Client: The target is Preprotein translocase G from Aeromonas, possibly just one domain of it. The site is a mostly helical surface, and my binder is an antibody Fv.

Target sequence: MTITEQCIALAHHFRLGLHVESALLLPSVVEQALQALPPEQHRDAVTIVSALLACQERHDWLGLADWLAVEFATLLATLNNCSE

Starting design: VH: EVQLLESGGGLVQPGGSLRLSCAASGFTFSSYAMSWVRQAPGKGLEWVSSISDDGSYTYYADSVKGRFTISRDNSKNTLYLQMNSLRAEDTAVYYCARDSSYDYGYDYAMDVWGQGTTVTVSS VL: QAVLTQPASLSASPGASASLTCTLRSGYIVIILTIYWYQQKPGSPPQYLLRYGVLTPKQQGSGVPSRFSGSKDASANAGILLISGLQSEDEADYYCMISHKNTAVFGGGTKLTVL

Predicted starting complex, target first:
Amino acid sequence: MTITEQCIALAHHFRLGLHVESALLLPSVVEQALQALPPEQHRDAVTIVSALLACQERHDWLGLADWLAVEFATLLATLNNCSE
Amino acid sequence: EVQLLESGGGLVQPGGSLRLSCAASGFTFSSYAMSWVRQAPGKGLEWVSSISDDGSYTYYADSVKGRFTISRDNSKNTLYLQMNSLRAEDTAVYYCARDSSYDYGYDYAMDVWGQGTTVTVSS
Amino acid sequence: QAVLTQPASLSASPGASASLTCTLRSGYIVIILTIYWYQQKPGSPPQYLLRYGVLTPKQQGSGVPSRFSGSKDASANAGILLISGLQSEDEADYYCMISHKNTAVFGGGTKLTVL
Repeated sequence: MTITEQCIALAHHFRLGLHVESALLLPSVVEQALQALPPEQHRDAVTIVSALLACQERHDWLGLADWLAVEFATLLATLNNCSE
Repeated sequence: EVQLLESGGGLVQPGGSLRLSCAASGFTFSSYAMSWVRQAPGKGLEWVSSISDDGSYTYYADSVKGRFTISRDNSKNTLYLQMNSLRAEDTAVYYCARDSSYDYGYDYAMDVWGQGTTVTVSS
Repeated sequence: QAVLTQPASLSASPGASASLTCTLRSGYIVIILTIYWYQQKPGSPPQYLLRYGVLTPKQQGSGVPSRFSGSKDASANAGILLISGLQSEDEADYYCMISHKNTAVFGGGTKLTVL
């Protein structure tokens, strides 16, 4: 399972209301995804991580899932220059 | 007790080859990614290569790509480093290190290290 | 420019604190990177001390005293290893490391002297 697929799967678990179990996995999934990013994507990654932390702080689990499945997954997809 | 023991170091001429081994015990070897890290005399640590738990993914530092091959035999609890086309700058102590095991690829903790094996490349 | 820059040496007194820095190259951003720390004493292999992540609490290595802690200085773009209550046994080389694109990069190391 790719790290992009792991982000989407984790977002699904958050949407199912499995918040405790999902929150235990969130750090490892996010940190693995961040390790895949080249320096040129670090600014965008800061925005995404800040949003994830804000969602977690206010218990906005659906918003957190959206940031994982949409924003983070999109950023990871740009690692393949084949789209050009 | 978790243990890693490297062997296979020695003196070799430039252009020669060596095969390093790392025997693992005290843990489920097949559940962990593994790494080689080297240290030239009086110098810092340099990551050399890593291999996934099942051996399907391998990664190399630019300085060794094309010359070194990492492999593992999970039935023998052993990690290997085949070193070809050796150069003087490959002279170092080579450490075997266990990475953390996570289902989501949480890597490079290198939480257990062997004692190292010395490779000297000299004419 | 090196990806990770560490000062070559640092001295501190027993009982004091030492703050060891690990500065990232321009373009890398410390707040989204996990910083790993290792201690190495002469004649011995490195030992894992701790990691300081992004969303994780600090993960301490097995048997590592709590007086070792990690942090980040976002304004300096640096990871920091803090050693409080310095003891003579803390005299060692200290390395930081990051994982990047499934590879690992070590800093050049800092020799800590406890005088």

Consultant: All the structures and outcomes we discuss are computed, with effects judged at the predicted interface rather than measured. Numbering is sequential along each chain.

At the start, VL makes most of the contacts. Its CDR-L1 lies against target Leu34, His42 and Val46, while CDR-L2 reaches target Pro27, Val30 and Leu53. Target Glu31 forms a salt bridge with VL Arg51 and hydrogen bonds with VL Thr34 and Thr56. CDR-L3 runs alongside target Gln35 to Pro38.

Client: What does VL Lys101Asn do?

Consultant: It is predicted to be harmless, with no real gain. This CDR-L3 lysine forms a backbone-to-backbone hydrogen bond with target Gln35. Asparagine offers the same main-chain groups and keeps the bond, which probably explains why the lost charge matters little. The starting sequence remains our working design.

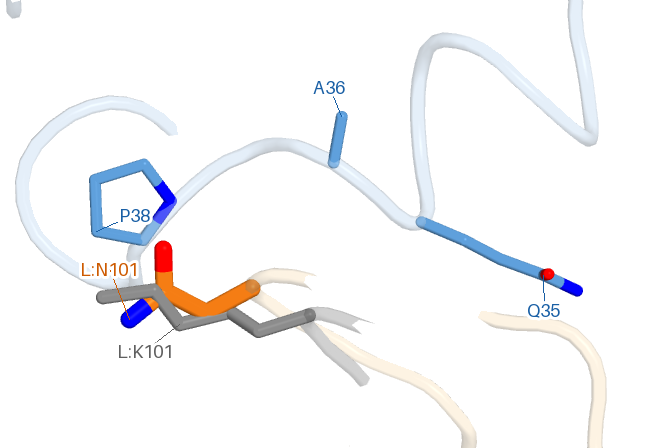
VL Lys101Asn beside target Gln35, Ala36 and Pro38, with the old side chain gray, the new one orange and target residues blue. Throughout, dashed lines are the polar contacts of just the one model drawn; the text follows the consensus of the predictions, so the two can differ.

Client: How about VH Tyr104Ala and Tyr106Ser together with VL His100Tyr?

Consultant: That candidate is predicted to bind much more weakly and is dropped. In the working design, VH Tyr104 rests on target Leu25 and VH Tyr106 grazes target Ser28. VL His100 hydrogen-bonds to the backbone of target Leu37 and touches Pro38. The mutant has no reliable predicted placement. Stripping aromatic surface from CDR-H3 or enlarging the CDR-L3 ring could be responsible, but this candidate cannot separate them.

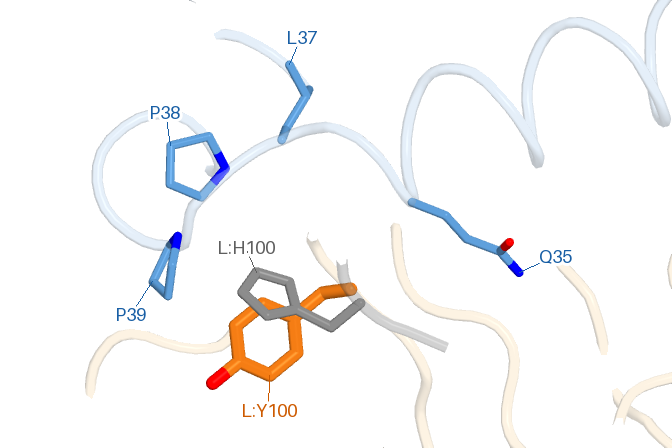
VL His100Tyr with target Gln35, Leu37, Pro38 and Pro39.

Client: And VL Ile31Trp?

Consultant: The modelled interaction gets stronger. Isoleucine at this CDR-L1 position reaches only target Val46, whereas tryptophan also covers Val49 and Leu53 along the same helix. Its broad ring plausibly suits that hydrophobic strip, though the contacts alone don't prove that this causes the gain. The mutation joins the working design.

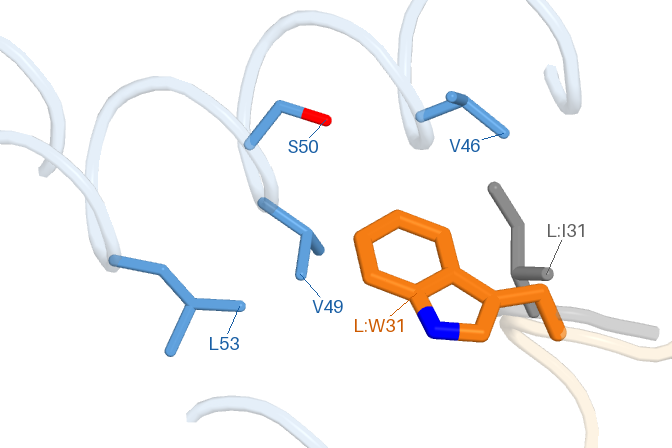
VL Ile31Trp with target Val46, Val49, Ser50 and Leu53.

Client: What happens with VL Ser99Ile?

Consultant: It is expected to help, and it is carried forward. The small CDR-L3 serine only brushes target Gln35, while isoleucine sits against it. Nearby, VL Lys101 gains a backbone hydrogen bond with target Leu37, and VL Asn102 gains one with target Gln35, plus contact with Ala36. A contact between VH Tyr104 and target Gln6 is lost. The branched side chain may settle the loop where its backbone pairs better with the target's.

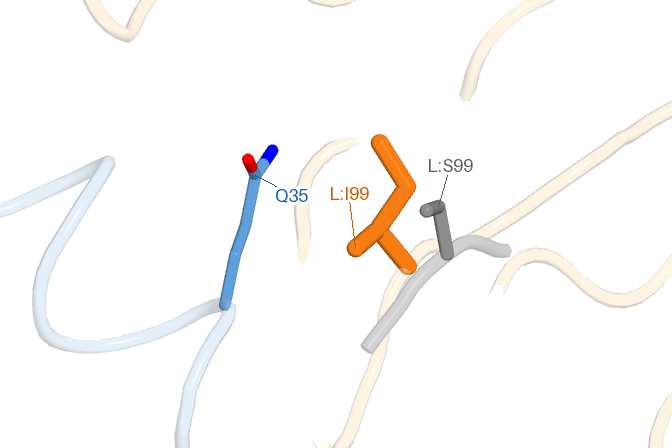
VL Ser99Ile beside target Gln35.

Client: Suppose we combine VH Tyr102Asp with VL Ile29Asp and Ile32Val.

Consultant: The combination badly underperforms in silico, so we leave it. VH Tyr102 only skims target Gln6 and Gln32, but both isoleucines are well engaged. VL Ile29 lies against target His42, Arg43 and Val46, with a backbone hydrogen bond to His42. VL Ile32 meets target Leu34, His42, Val46 and Val49. No dependable complex emerges for the mutant. Putting aspartate against a partly hydrophobic surface is a plausible cost, although no mutation is isolated.

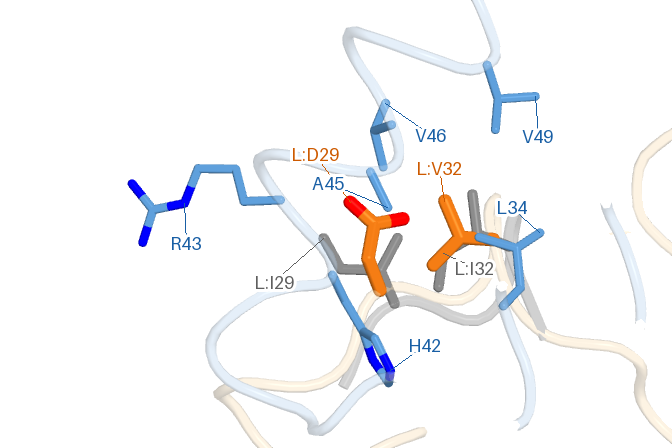
VL Ile32Val and Ile29Asp with target Leu34, His42, Arg43, Ala45, Val46 and Val49.

Client: How does VL Lys101Asn fare now that VL Ile99 is present?

Consultant: Predicted binding is again about the same, and lysine stays. Both residues form backbone hydrogen bonds with target Gln35 and Leu37 and lean on Pro38, so even this more closely engaged loop seems not to need the lysine's charge.

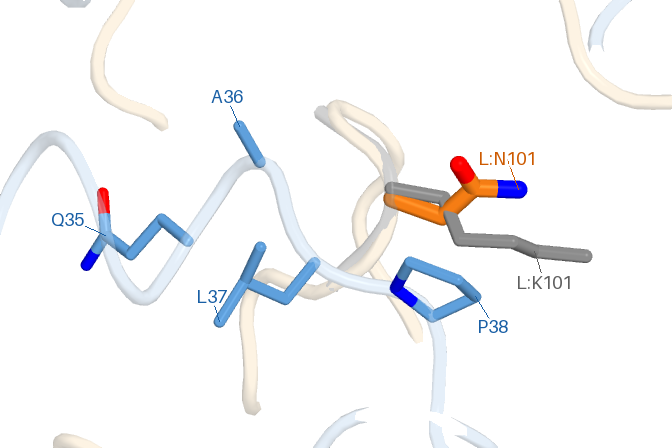
VL Lys101Asn with target Gln35, Ala36, Leu37 and Pro38.

Client: What about VL Thr34Phe, Ile99Glu and His100Tyr?

Consultant: Together they are predicted to be very harmful and are not kept. VL Thr34 hydrogen-bonds to target Glu31, and VL Ile99 rests on target Gln35. VL His100 by now has only glancing contact with target Gln35, Leu37 and Pro39. The mutant's placement is too uncertain to read. Phenylalanine removes a hydroxyl partner for the target's carboxylate, and glutamate puts charge where a nonpolar side chain sat, but any of these mutations could contribute.

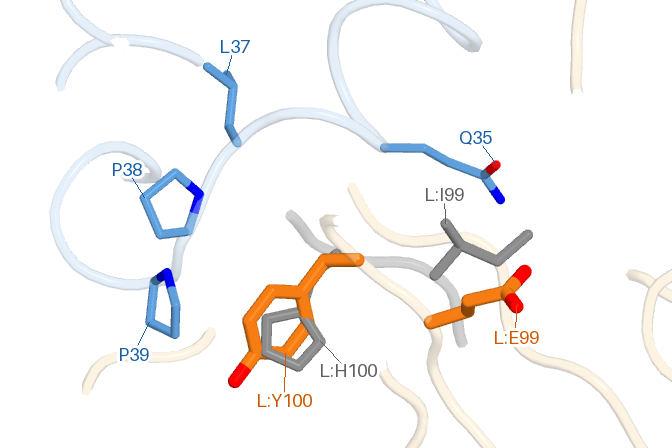
VL His100Tyr and Ile99Glu with target Gln35, Leu37, Pro38 and Pro39.

Client: And VL Lys101Met?

Consultant: It is neutral in silico, leaving the working design unchanged. Methionine, long like lysine but uncharged, keeps the backbone bond to target Gln35 and the contact with Pro38. The bond to target Leu37 drops out without an evident penalty.

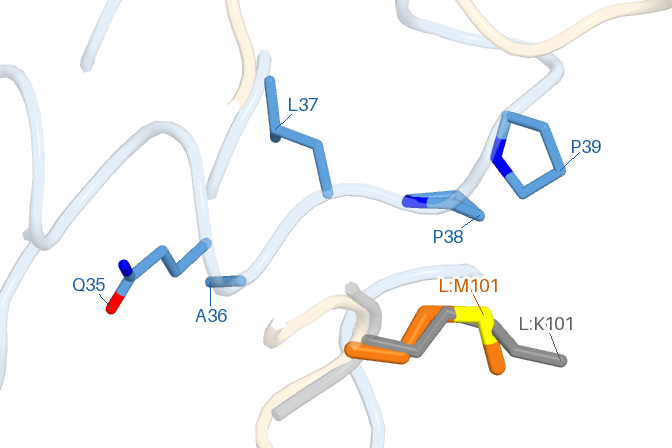
VL Lys101Met with target Gln35, Ala36, Leu37, Pro38 and Pro39.

Client: What does the neighbouring mutation VL Asn102Ile do?

Consultant: The modelled interaction gets weaker, so asparagine stays. Isoleucine preserves the backbone bond with target Gln35 and the contact with Ala36. Elsewhere, VL Lys101 loses its bond to target Leu37, while VH Tyr104 regains target Gln6. A shift in the loop is possible, but VL Lys101Met loses that same bond harmlessly, so the contacts don't fully explain the result.

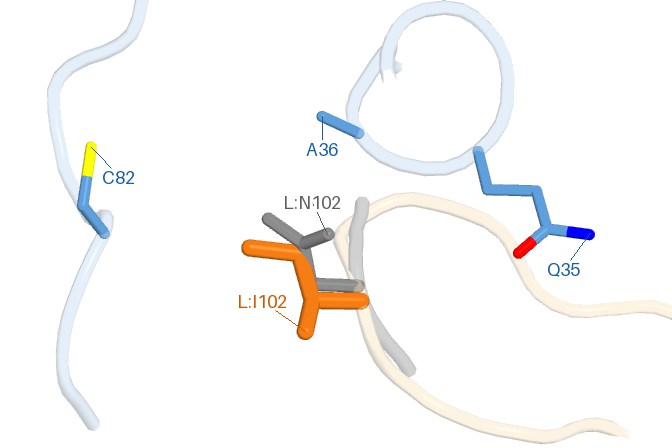
VL Asn102Ile with target Gln35, Ala36 and Cys82.

Client: In CDR-L2, how does VL Gly53Asn fare?

Consultant: It is expected to hurt a great deal and is discarded. The glycine lies just within reach of target Glu31, and with asparagine the prediction finds no convincing arrangement. There may be no room for a side chain beside that glutamate's polar partners, or the loop may need backbone angles that glycine adopts most easily.

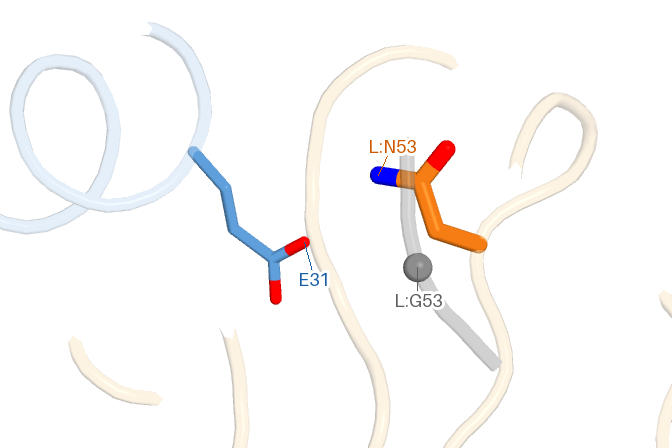
VL Gly53Asn, laid onto the earlier design's pose, beside target Glu31.

Client: What about VL Lys101Gly?

Consultant: Predicted binding hardly changes, and we keep lysine. Glycine gives up the contact with target Pro38 but retains the backbone bonds to Gln35 and Leu37. Taken with asparagine and methionine, this suggests that the position works through its main chain.

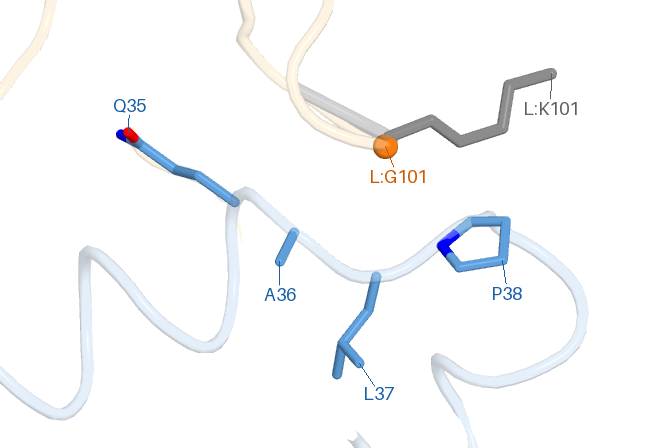
VL Lys101Gly with target Gln35, Ala36, Leu37 and Pro38.

Client: Back in CDR-L1, what happens with VL Leu33Tyr?

Consultant: This candidate is predicted to bind far more weakly, so leucine remains. Leucine sits against target His42, which neighbouring CDR-L1 residues also surround. The tyrosine version cannot be placed reliably. My inference is that its longer, rigid ring and hydroxyl fit poorly in that crowded spot.

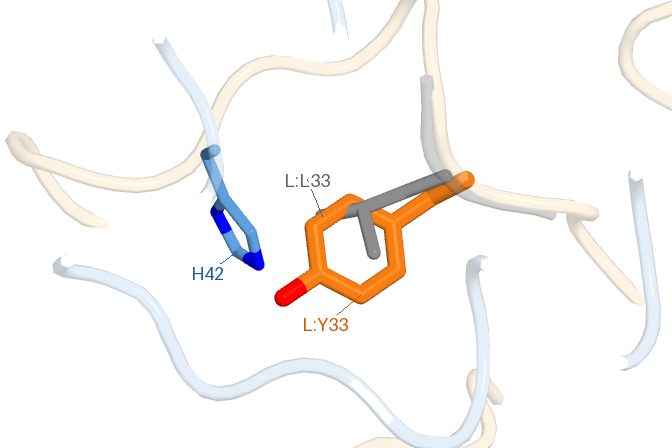
VL Leu33Tyr beside target His42.

Client: And VH Gly105Pro in CDR-H3?

Consultant: It is predicted to be harmless, but offers no advantage and isn't adopted. Glycine lightly touches target Ser28 and Gln32, and proline retains only the slight contact with Ser28. This peripheral position apparently tolerates a much more restricted backbone.

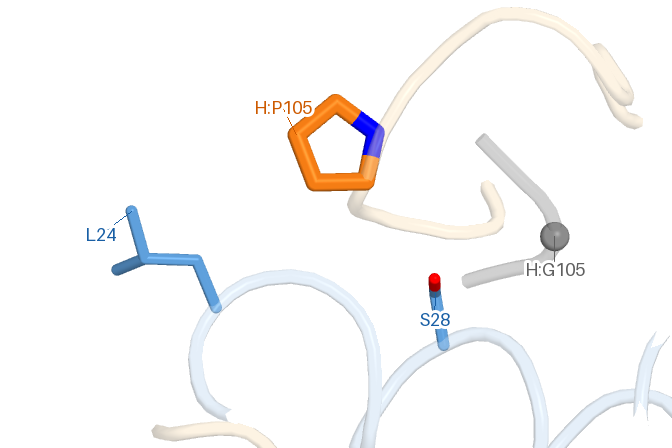
VH Gly105Pro, with the old binder laid onto the new pose, near target Leu24 and Ser28.

Client: How do VL Leu33Tyr, Thr56Asn and Ile99His behave together?

Consultant: The modelled interaction becomes much weaker, and none is kept. Beforehand, VL Leu33 meets target His42 and VL Ile99 meets target Gln35, while VL Thr56 lies against target Pro27 and hydrogen-bonds to Glu31. Afterwards there is no trustworthy complex to inspect. The tyrosine is very damaging alone and could account for this, so we learn little about the other mutations.

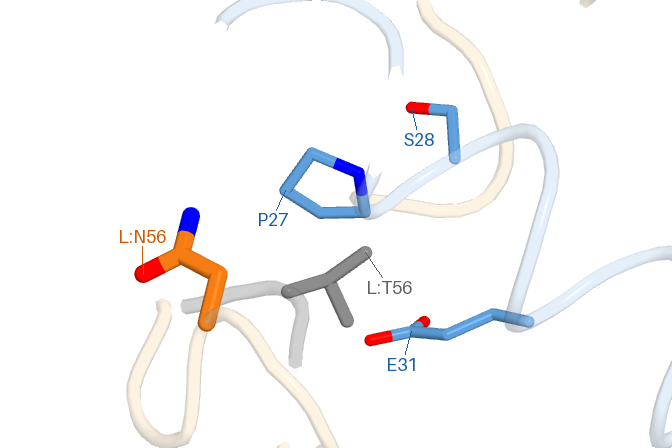
VL Thr56Asn with target Pro27, Ser28 and Glu31.

Client: What about VL Leu33Ile?

Consultant: It performs about equally in silico, so the working design stands. Isoleucine keeps leucine's contact with target His42. Compared with tyrosine, that suggests a moderately sized aliphatic side chain suits the position, with either branching pattern.

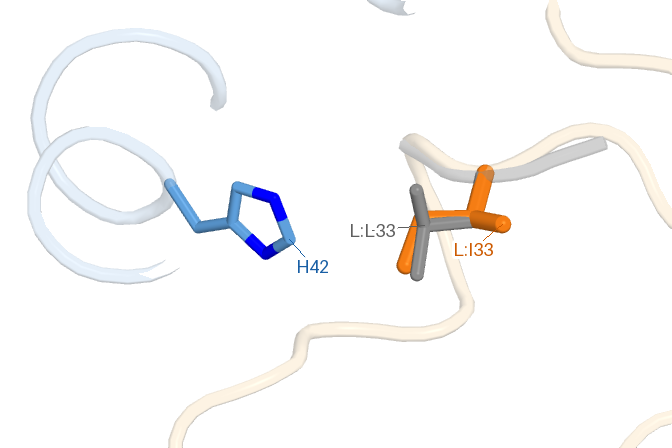
VL Leu33Ile beside target His42.

Client: What does VH Tyr106Ser do by itself?

Consultant: It is expected to make little difference and isn't carried forward. Tyrosine only grazes target Ser28, and serine makes no consistent contact. The earlier loss in combination therefore more likely involves VH Tyr104Ala, VL His100Tyr or an interplay among the mutations.

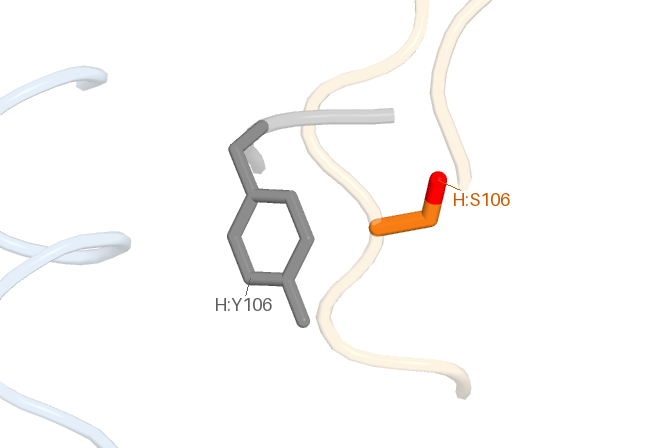
VH Tyr106Ser, with the old binder laid onto the new pose and no target residue close enough to draw.

Client: Suppose we combine VH Tyr57Arg and Asp107Asn with VL Ile32Val.

Consultant: That candidate is predicted to bind more tightly and becomes the working design. In CDR-H2, VH Tyr57 brushes target Thr2, while arginine has no lasting contact. In CDR-H3, VH Asp107 has no stable partner on the target, but asparagine lies against target Gln32. VL Val32 keeps target Leu34, His42 and Val46, and trades Val49 for Ala45.

A neutral amide may sit beside glutamine more easily than a carboxylate does, or valine may fit the helix better, but the credit cannot be assigned. Valine's presence here does suggest that it wasn't the main problem when combined with the aspartates earlier.

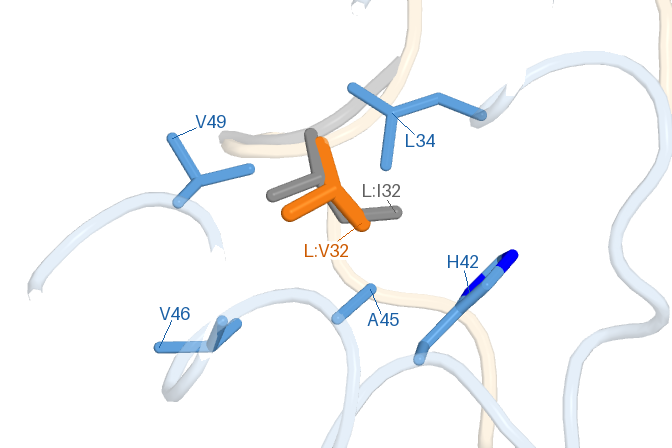
VL Ile32Val with target Leu34, His42, Ala45, Val46 and Val49.

Client: And VL Trp31Asp?

Consultant: Predicted binding stays about level, and tryptophan is retained. Its contacts with target Val46, Val49 and Leu53 disappear, and aspartate establishes none in their place. The contacts don't explain why this costs so little, given the earlier gain from tryptophan. The surrounding design has changed since then, and covering that strip from this position now appears dispensable.

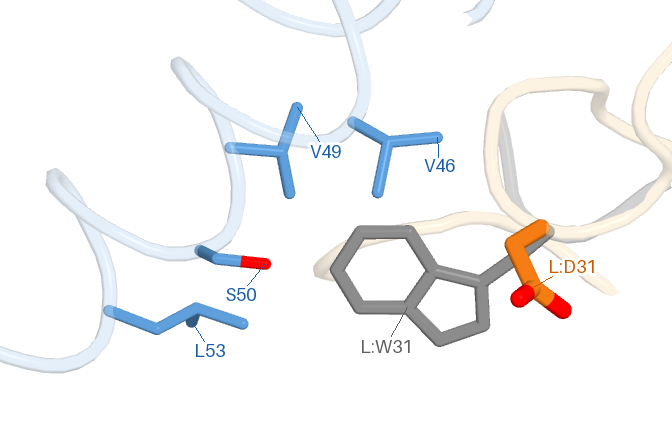
VL Trp31Asp with target Val46, Val49, Ser50 and Leu53.

Client: Which design comes out best overall?

Consultant: The one carrying VH Tyr57Arg and Asp107Asn with VL Ile31Trp, Ile32Val and Ser99Ile. It is predicted to bind much more tightly than the starting design, with a well-defined modelled interface.

Final design: VH: EVQLLESGGGLVQPGGSLRLSCAASGFTFSSYAMSWVRQAPGKGLEWVSSISDDGSRTYYADSVKGRFTISRDNSKNTLYLQMNSLRAEDTAVYYCARDSSYDYGYNYAMDVWGQGTTVTVSS VL: QAVLTQPASLSASPGASASLTCTLRSGYIVWVLTIYWYQQKPGSPPQYLLRYGVLTPKQQGSGVPSRFSGSKDASANAGILLISGLQSEDEADYYCMIIHKNTAVFGGGTKLTVL

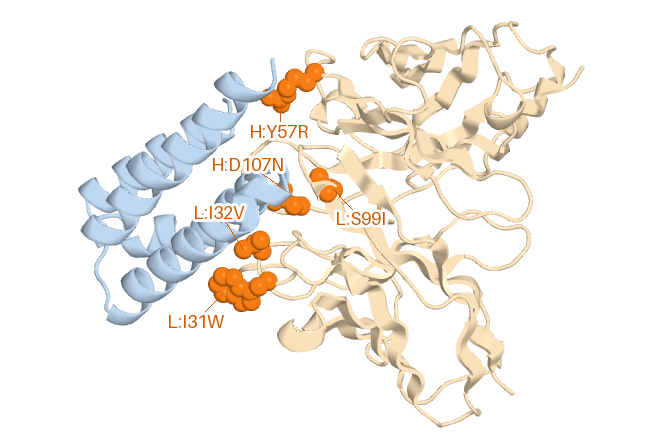
The whole final complex, with the target pale blue, the binder pale orange and side chains that differ from the start as orange spheres.

Client: So what does this target want from a binder?

Consultant: The predictions favor hydrophobic contact led by VL, around a polar anchor. Aliphatic side chains at VL 29, 32 and 33 cover the region of target His42 and Val46, and VL Leu55 meets target Pro27, Val30 and Leu53. VL Arg51, Thr34 and Thr56 supply positive charge and hydroxyls to target Glu31, though none is tested alone.

Along target Gln35 to Leu37, they favor isoleucine at VL 99, asparagine at VL 102 and backbone hydrogen bonding, with VL Tyr36 also bonding to target Gln35. VH adds Tyr104 against target Gln6, Leu25 and Val29, and VH Asn107 meets target Gln32. There is latitude at VL 101 and VH 105 and 106, and also at VL 31, where tryptophan beats isoleucine but later proves replaceable.

The predictions argue against tyrosine at VL 33, asparagine in place of VL Gly53, and isoleucine at VL 102. Acidic residues at VL 29 or 99, phenylalanine at VL 34, tyrosine at VL 100 and alanine at VH 104 also deserve caution, though that evidence comes only from combined mutations.